# Side-chain replacements in a nanobody against FliS

The target was the flagellar export chaperone FliS from Rickettsiales: MNPLEKYKSTTAYTSSTQNQLIFIFDEILKLLYSAKKAMNEKNQESKFRILSRIIEVLYTLKMGVNQDFNQSSNQTIDIFYGATIYKLENINIKGEDPEELKPIIDAISEIRQALIKEVA

The starting binder was a nanobody: QVQLVESGGGLVQPGRSLRLSCAASGYTISSYSNAWYRQAPGKQRELVASIFSGGLILYADSVKGRFTISRDNGKNTVYLQMNSLKPEDTAVYYCNVGFNTYWGQGTQVTVSS

This is the structural model for those sequences.
């Protein structure tokens, strides 16, 4: 079962849920680097497919943000998901500069590290 | 020991500006996310603006285009420039670091005729 399918089947906030989020964030990072590569190569078809997949995953995570994060963090993460979806949609339509992805990559990495510290 | 001290709040008329400061000690602000939250009487605390360590900036929809978050690494200080203030911006404003790990004491902003 892929990480997103495992995530959707989880109904409660647990340490298992946090580990699933960490895996999903790892997958998003891999996809973002692949999208950056596609943009460097001017491969618009691959860029569109990869960014569309990332956007789909982020919408799914946004739907579960209140279950995934405590009340003190969930507003920041919810706004982050929404803003990132919006930015990726614009890059997917009009973006040509792969460096537009770097702030998103850095932010996802920072949230991932925060999730890892919570589990530890 | 980490400390966050907010300042710059006050009573202002609608349409005016304020600049909030969050002076940090005990950690380096460029290494962590920083955020401004606000809480109005009877309401839950809400995010206003956030700046991630890598430079990504987020705003709540209600403040986009009016508020600007920034930081000065040399002064170890995070700012919130608040322009075109409205009565609904009235709240206690809190700065925060590390995804809600440390909080300041808050500074009151009141926007009223």
């Amino acid at each position: 079962m892929n990480p997103l399918e495992k995530y959707k089947s989880t109904t409660a906030y647990t340490s298992s849920t946090q580990n699933q989020l960490i895996f999903i964030f790892d997958e998003i990072l891999k996809l973002l680097y692949s999208a950056k590569k596609a943009m460097n190569e001017k491969n618009q078809e691959s860029k569109f497919r990869i960014l569309s997949r990332i956007i789909e995953v982020l919408y799914t995570l946004k739907m579960g943000v209140n279950q995934d994060f405590n009340q003190s963090s969930n507003q920041t993460i919810d706004i982050f998901y929404g803003a990132t979806i919006y930015k990726l949609e614009n890059i997917n339509i009009k973006g040509e500069d792969p460096e537009e992805l770097k702030p998103i990559i850095d932010a996802i990495s920072e949230i991932r590290q925060a999730l890892i510290k919570e589990v530890a | 020991q980490v400390q966050l001290v907010e300042s710059g709040g006050g009573l202002v008329q609608p349409g005016r500006s304020l600049r909030l400061s969050c002076a940090a000690s005990g950690y380096t602000i460029s290494s962590y996310s920083n955020a401004w939250y606000r809480q109005a009487p009877g309401k839950q605390r809400e995010l206003v603006a956030s700046i991630f360590s890598g430079g990504l900036i987020l705003y709540a929809d209600s403040v986009k285009g009016r508020f600007t978050i920034s930081r000065d690494n040399g002064k170890n200080t995070v700012y919130l420039q608040m322009n075109s203030l409205k009565p609904e911006d009235t709240a206690v404003y809190y700065c925060n670091v590390g995804f809600n790990t440390y909080w300041g004491q808050g500074t009151q902003v009141t926007v009223s005729s």

Residues are numbered sequentially along each chain, without an antibody numbering scheme. All structures and binding effects described here were computed, and none was tested experimentally.

The site lay on helices of FliS. The binder's Phe52 (CDR2) rested against the target's Phe80, Ala107, Glu110 and Ile111, with Phe99 (CDR3) beside it, reaching Ile77, Glu110, Ile111 and Ala114. Binder residues Leu47, Leu56 and Leu58 covered the patch around the target's Ile79 and Phe80. Hydrogen bonds linked the binder's Ser33 and Ser53 to Glu110, and its framework to Gln75 and Thr76.

Each design was compared with the parent sequence, meaning the best found up to that point.

## Phe52Leu + Leu58Ile

Predicted binding under Phe52Leu + Leu58Ile was impaired. In the parent, Phe52 lay against four target residues and Leu58 against Ile79 and Phe80, but the variant could not be placed reliably. Both replacements stayed hydrophobic, suggesting that shape mattered too, although their effects could not be separated.

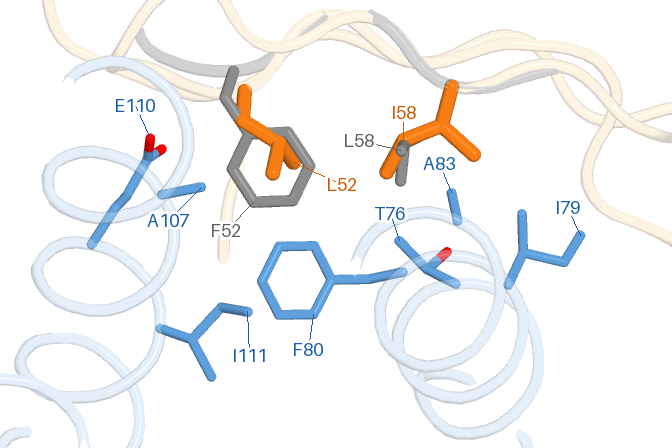
Phe52Leu + Leu58Ile overlaid on the parent's pose near Ile79, Phe80 and Ile111, with old side chains gray, new ones orange and target residues blue. In every panel, a dashed line is a polar contact in that particular model; the discussion ignores those that don't recur across predictions.

## Leu58Phe + Tyr59Leu

The computed effect of Leu58Phe + Tyr59Leu was unfavorable, and no dependable pose emerged. In the parent's CDR2, Leu58 sat against the target's Ile79 and Phe80, while Tyr59 only grazed Ile79. A bulky ring at 58 may have fitted poorly, but either replacement could have been responsible.

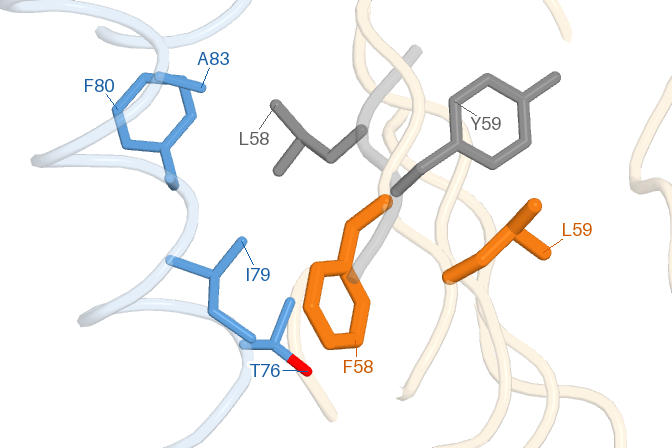
Leu58Phe + Tyr59Leu near the target's Ile79, Phe80 and Ala83.

## Leu56Tyr

In predicted binding, the Leu56Tyr variant was improved. Leucine at this CDR2 position had packed only against the target's Phe80. Tyrosine kept that contact, extended to Lys87, Pro103, Ile104 and Ala107, and hydrogen-bonded to Thr84, including its backbone. A large ring tipped with a hydroxyl apparently suited this mix of nonpolar surface and polar partners.

The pose shifted, costing the binder's Arg45 its backbone hydrogen bond with Gln75, and Asn100 its starting hydrogen bond and packing with the target's Ser72. This design became the parent sequence.

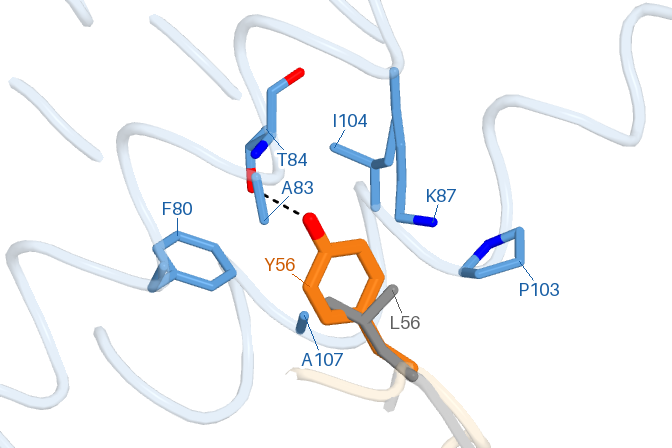
Leu56Tyr among the target's Phe80, Thr84, Lys87, Pro103, Ile104 and Ala107.

## Thr101Lys

With Thr101Lys, binding would probably be improved. Neither residue at this CDR3 position touched the target consistently, and the binder's Tyr56 lost its contact with Ile104, so the contacts did not explain the gain. Lys101 was carried forward.

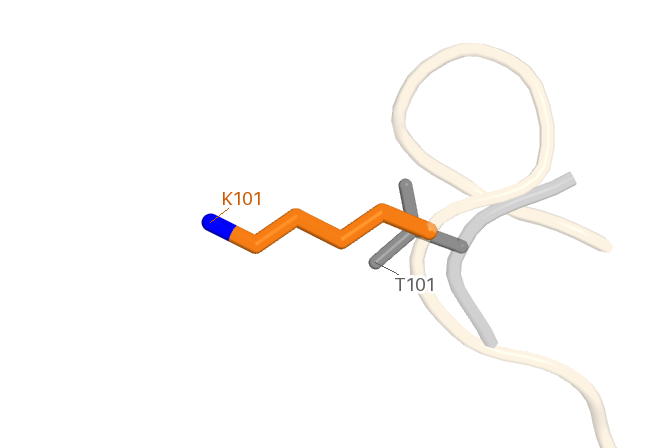
Thr101Lys, with no target residue close enough to be drawn.

## Leu58Ala

The Leu58Ala form was predicted to grip the target less tightly. Leucine had nestled against the target's Ile79 and Phe80, whereas alanine's methyl group only brushed Ile79 and Ala83. The lost packing may have contributed, even though the binder's Arg45 regained its bond to Gln75 and Tyr56 its contact with Ile104. Leu58 was retained.

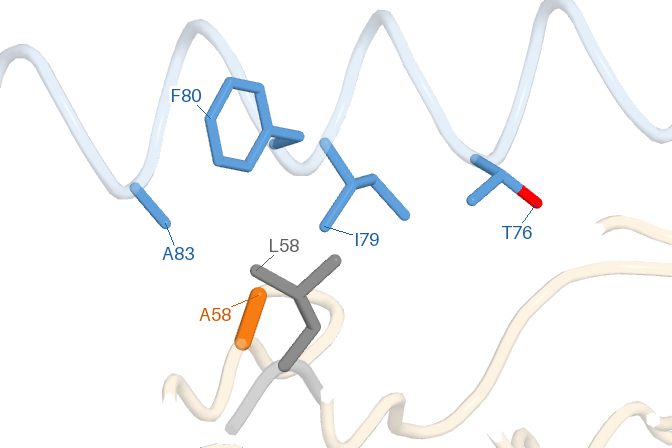
Leu58Ala beside the target's Ile79, Phe80 and Ala83.

## Tyr32His + Ser33Arg

Modeled binding under Tyr32His + Ser33Arg was improved. These CDR1 positions kept their contacts with the target's Glu110: a glancing touch from 32 and a backbone hydrogen bond from 33. Elsewhere, the binder's Tyr56 recovered Ile104, while Tyr37 lost a contact with Ser72.

Positive charge near a glutamate could have helped, but no salt bridge appeared and neither replacement was tested alone. Both entered the parent sequence.

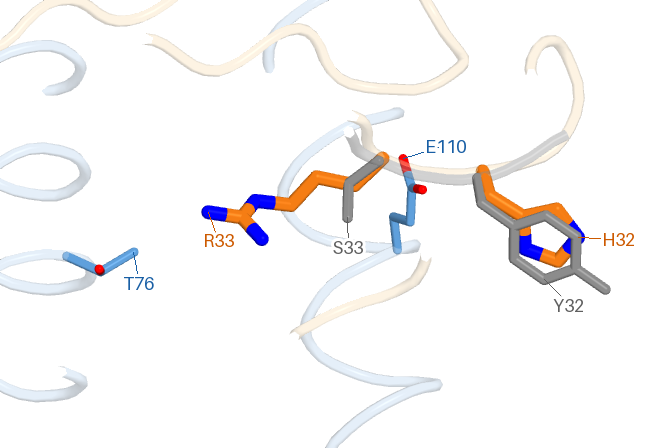
Tyr32His + Ser33Arg with the target's Thr76 and Glu110.

## Asn100Gly

The predicted effect of Asn100Gly was unfavorable. Asn100 no longer had a persistent target contact, and glycine made none, leaving the contacts uninformative. Glycine's flexibility might have loosened CDR3 next to Phe99. Asn100 stayed.

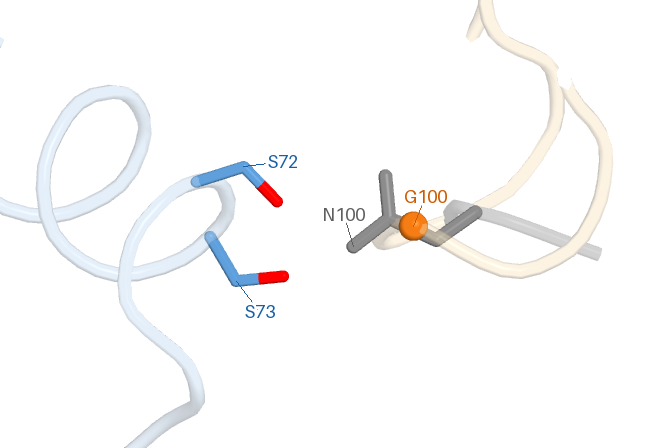
Asn100Gly near the target's Ser72 and Ser73.

## Ser31Lys

In computed binding, the Ser31Lys variant was essentially unchanged. Both side chains at this CDR1 position only skimmed the target's Glu110, so a positive charge in that neighborhood was apparently not enough by itself. Ser31 was kept.

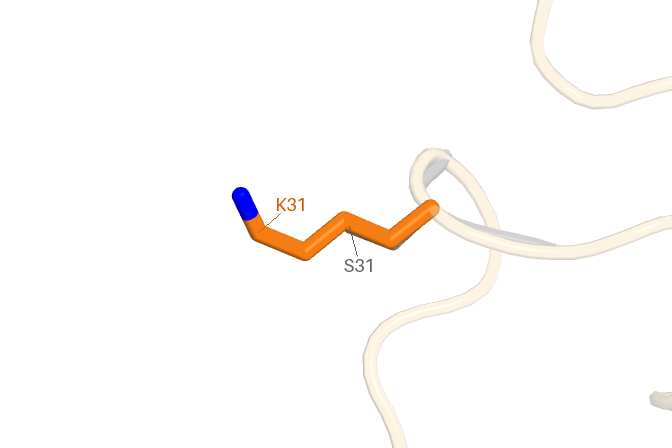
Ser31Lys, with no target residue close enough to be drawn.

## Phe52Leu + Asn100Arg

With Phe52Leu + Asn100Arg, binding would probably be severely compromised. The variant had no trustworthy pose. Phe52 had covered the target's Phe80, Ala107, Glu110 and Ile111, while Asn100 had no lasting partner. Phe52Leu had now appeared in two weaker designs, casting suspicion on the loss of the ring, though Arg100 could also have contributed.

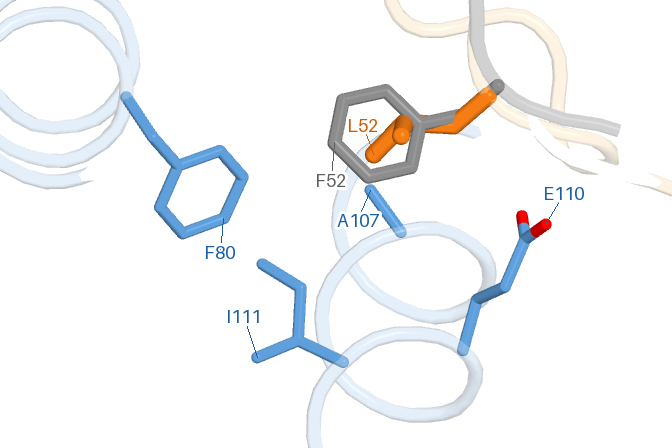
Phe52Leu overlaid on the parent's pose beside the target's Phe80, Ala107, Glu110 and Ile111.

## Phe52Gly + Tyr59Trp

The Phe52Gly + Tyr59Trp form was predicted to grip the target far less tightly, and its placement was uncertain. Glycine removed a side chain from the middle of the hydrophobic interface, while tryptophan enlarged one that had hardly reached the target's Ile79. The missing Phe52 ring was the likelier cause, but the pair could not establish that.

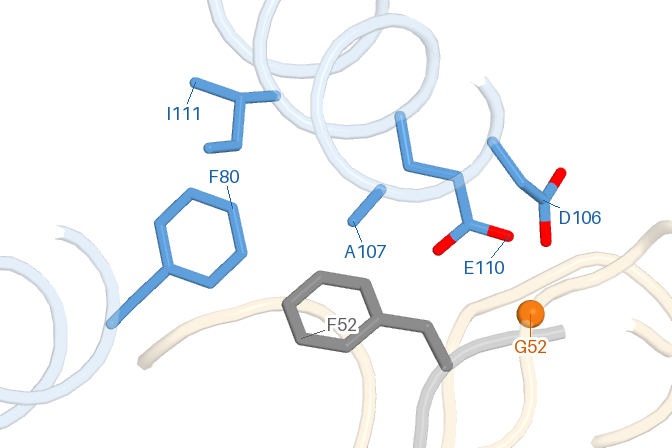
Phe52Gly with the target's Phe80, Ala107, Glu110 and Ile111.

## Phe99Tyr

Predicted binding under Phe99Tyr was greatly impaired. Phenylalanine had lain against the target's Glu110, Ile111 and Ala114. Tyrosine gained a hydrogen bond to Glu110 but gave up Ile111. The pose shifted, and the binder's Leu47 lost Ile79 while Tyr56 lost Ile104. Accommodating the hydroxyl seemed to cost more in packing than the new bond returned, and Phe99 remained.

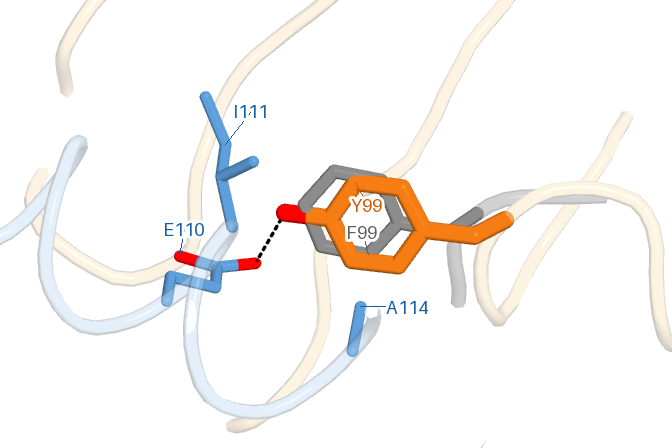
Phe99Tyr beside the target's Glu110, Ile111 and Ala114.

## Tyr59Phe

The computed effect of Tyr59Phe was negligible. Either ring made only marginal contact with the target's Ile79, suggesting that the hydroxyl added little here. The parent kept Tyr59.

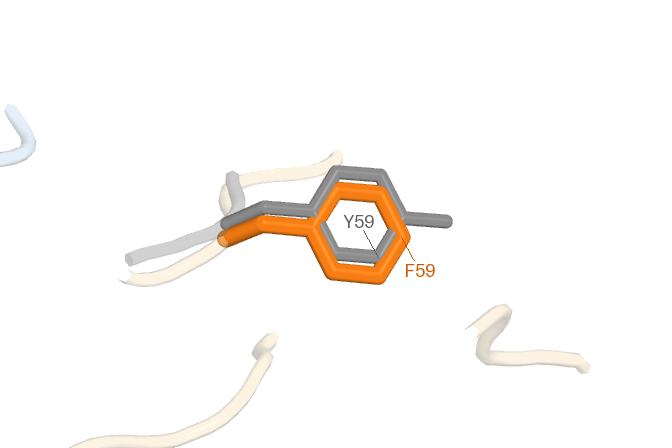
Tyr59Phe, with no target residue close enough to be drawn.

## Tyr56Ser

In modeled binding, the Tyr56Ser variant was badly impaired. No reliable pose was found. Serine kept a hydroxyl but was presumably too short to reach the target's Thr84 while covering the surface from Phe80 to Pro103 and Ile104, as tyrosine had.

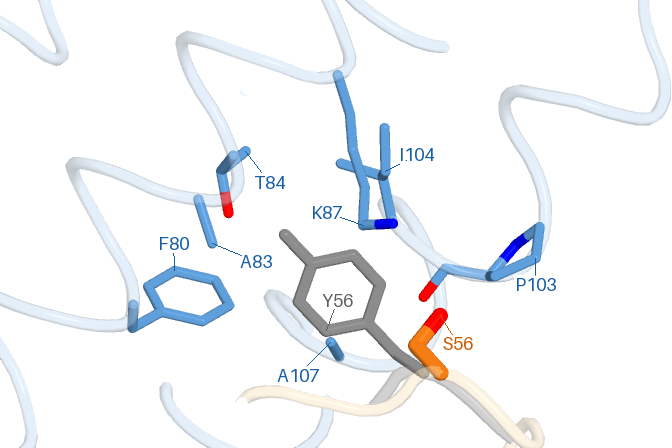
Tyr56Ser overlaid on the parent's pose near the target's Phe80, Thr84, Pro103 and Ile104.

## Tyr56Lys

With Tyr56Lys, binding would probably be heavily compromised. This variant also lacked a credible pose. Lysine offered length but no flat ring for the target's Phe80 and Pro103, and its charge might have been repelled by the target's Lys87. Tyr56 stayed in place.

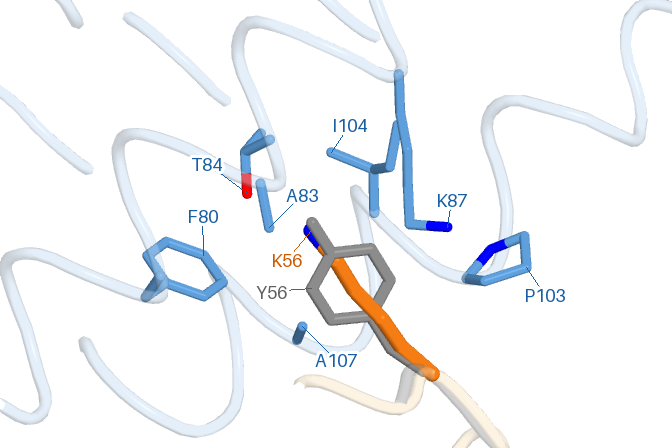
Tyr56Lys overlaid on the parent's pose near the target's Phe80, Thr84, Lys87 and Pro103.

## Leu58Pro

The Leu58Pro form was predicted to grip the target about as tightly as the parent. Like alanine, proline traded packing on the target's Ile79 and Phe80 for light touches on Ile79 and Ala83. Here, however, the binder's Tyr56 gained a hydrogen bond to the backbone of Ala83. That bond or a stiffer loop may have offset the loss. The parent kept Leu58.

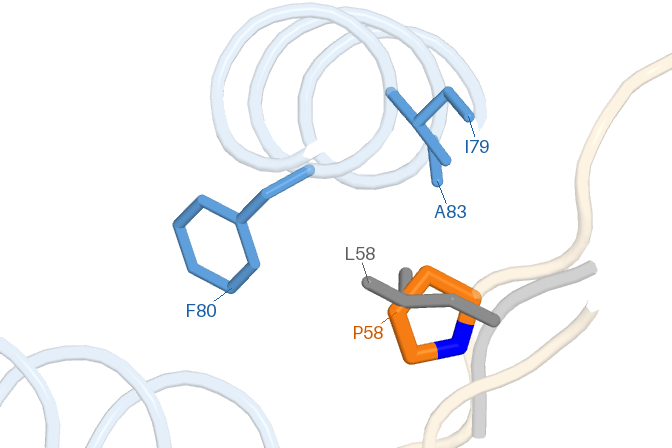
Leu58Pro beside the target's Ile79, Phe80 and Ala83.

## Phe99Asp

Computed binding under Phe99Asp was impaired. Aspartate gave up the ring's packing on the target's Glu110, Ile111 and Ala114, and placed a negative charge near Glu110. The binder's Tyr37 regained Ser72 and its Gln44 hydrogen-bonded to the target's Asn70, evidently without making up the difference. Phe99 was retained.

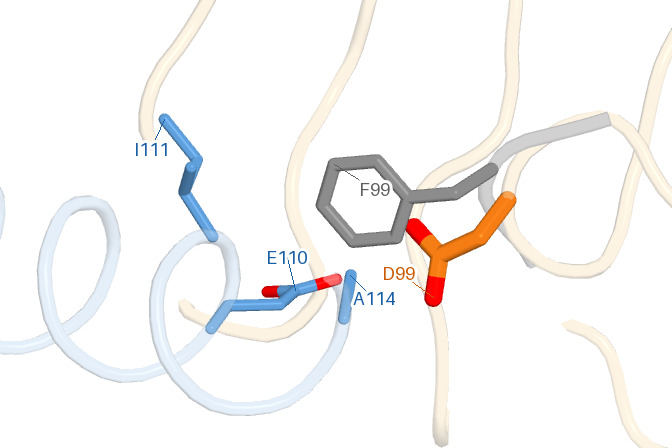
Phe99Asp beside the target's Glu110, Ile111 and Ala114.

## The resulting nanobody

The best design carried Tyr32His + Ser33Arg + Leu56Tyr + Thr101Lys: QVQLVESGGGLVQPGRSLRLSCAASGYTISSHRNAWYRQAPGKQRELVASIFSGGYILYADSVKGRFTISRDNGKNTVYLQMNSLKPEDTAVYYCNVGFNKYWGQGTQVTVSS

It was predicted to bind far better than the starting nanobody, and its interface was modeled with confidence.

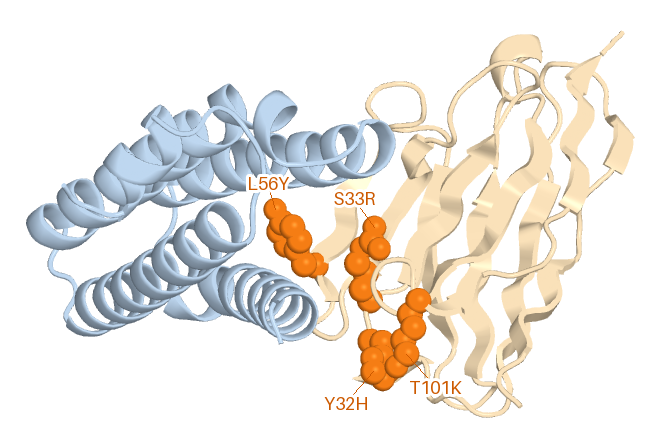
The whole final complex, with the target pale blue, the binder pale orange and the side chains that differ from the start as orange spheres.

## What FliS asked of a binder

The predictions favored three aromatic side chains on the binder. Tyr56 combined broad packing with hydrogen bonds to the target's Thr84, and Phe99 supplied a nonpolar ring against Ile111 and Ala114. Phe52 bridged Phe80 and Ile111, although it was only ever replaced alongside another residue.

Around these, the binder's Leu47 and Leu58 covered Ile79, with proline tolerated at 58. Arg33 and Ser53 hydrogen-bonded to Glu110, Tyr37 to Thr76, and Leu47 to Gln75 through a backbone bond. The models also favored Lys101 and the His32 and Arg33 pair, for reasons the contacts left unclear.

The predictions argued against serine or lysine at 56, a hydroxyl or negative charge at 99, alanine at 58, glycine at 100 and, less directly, removing the ring at 52.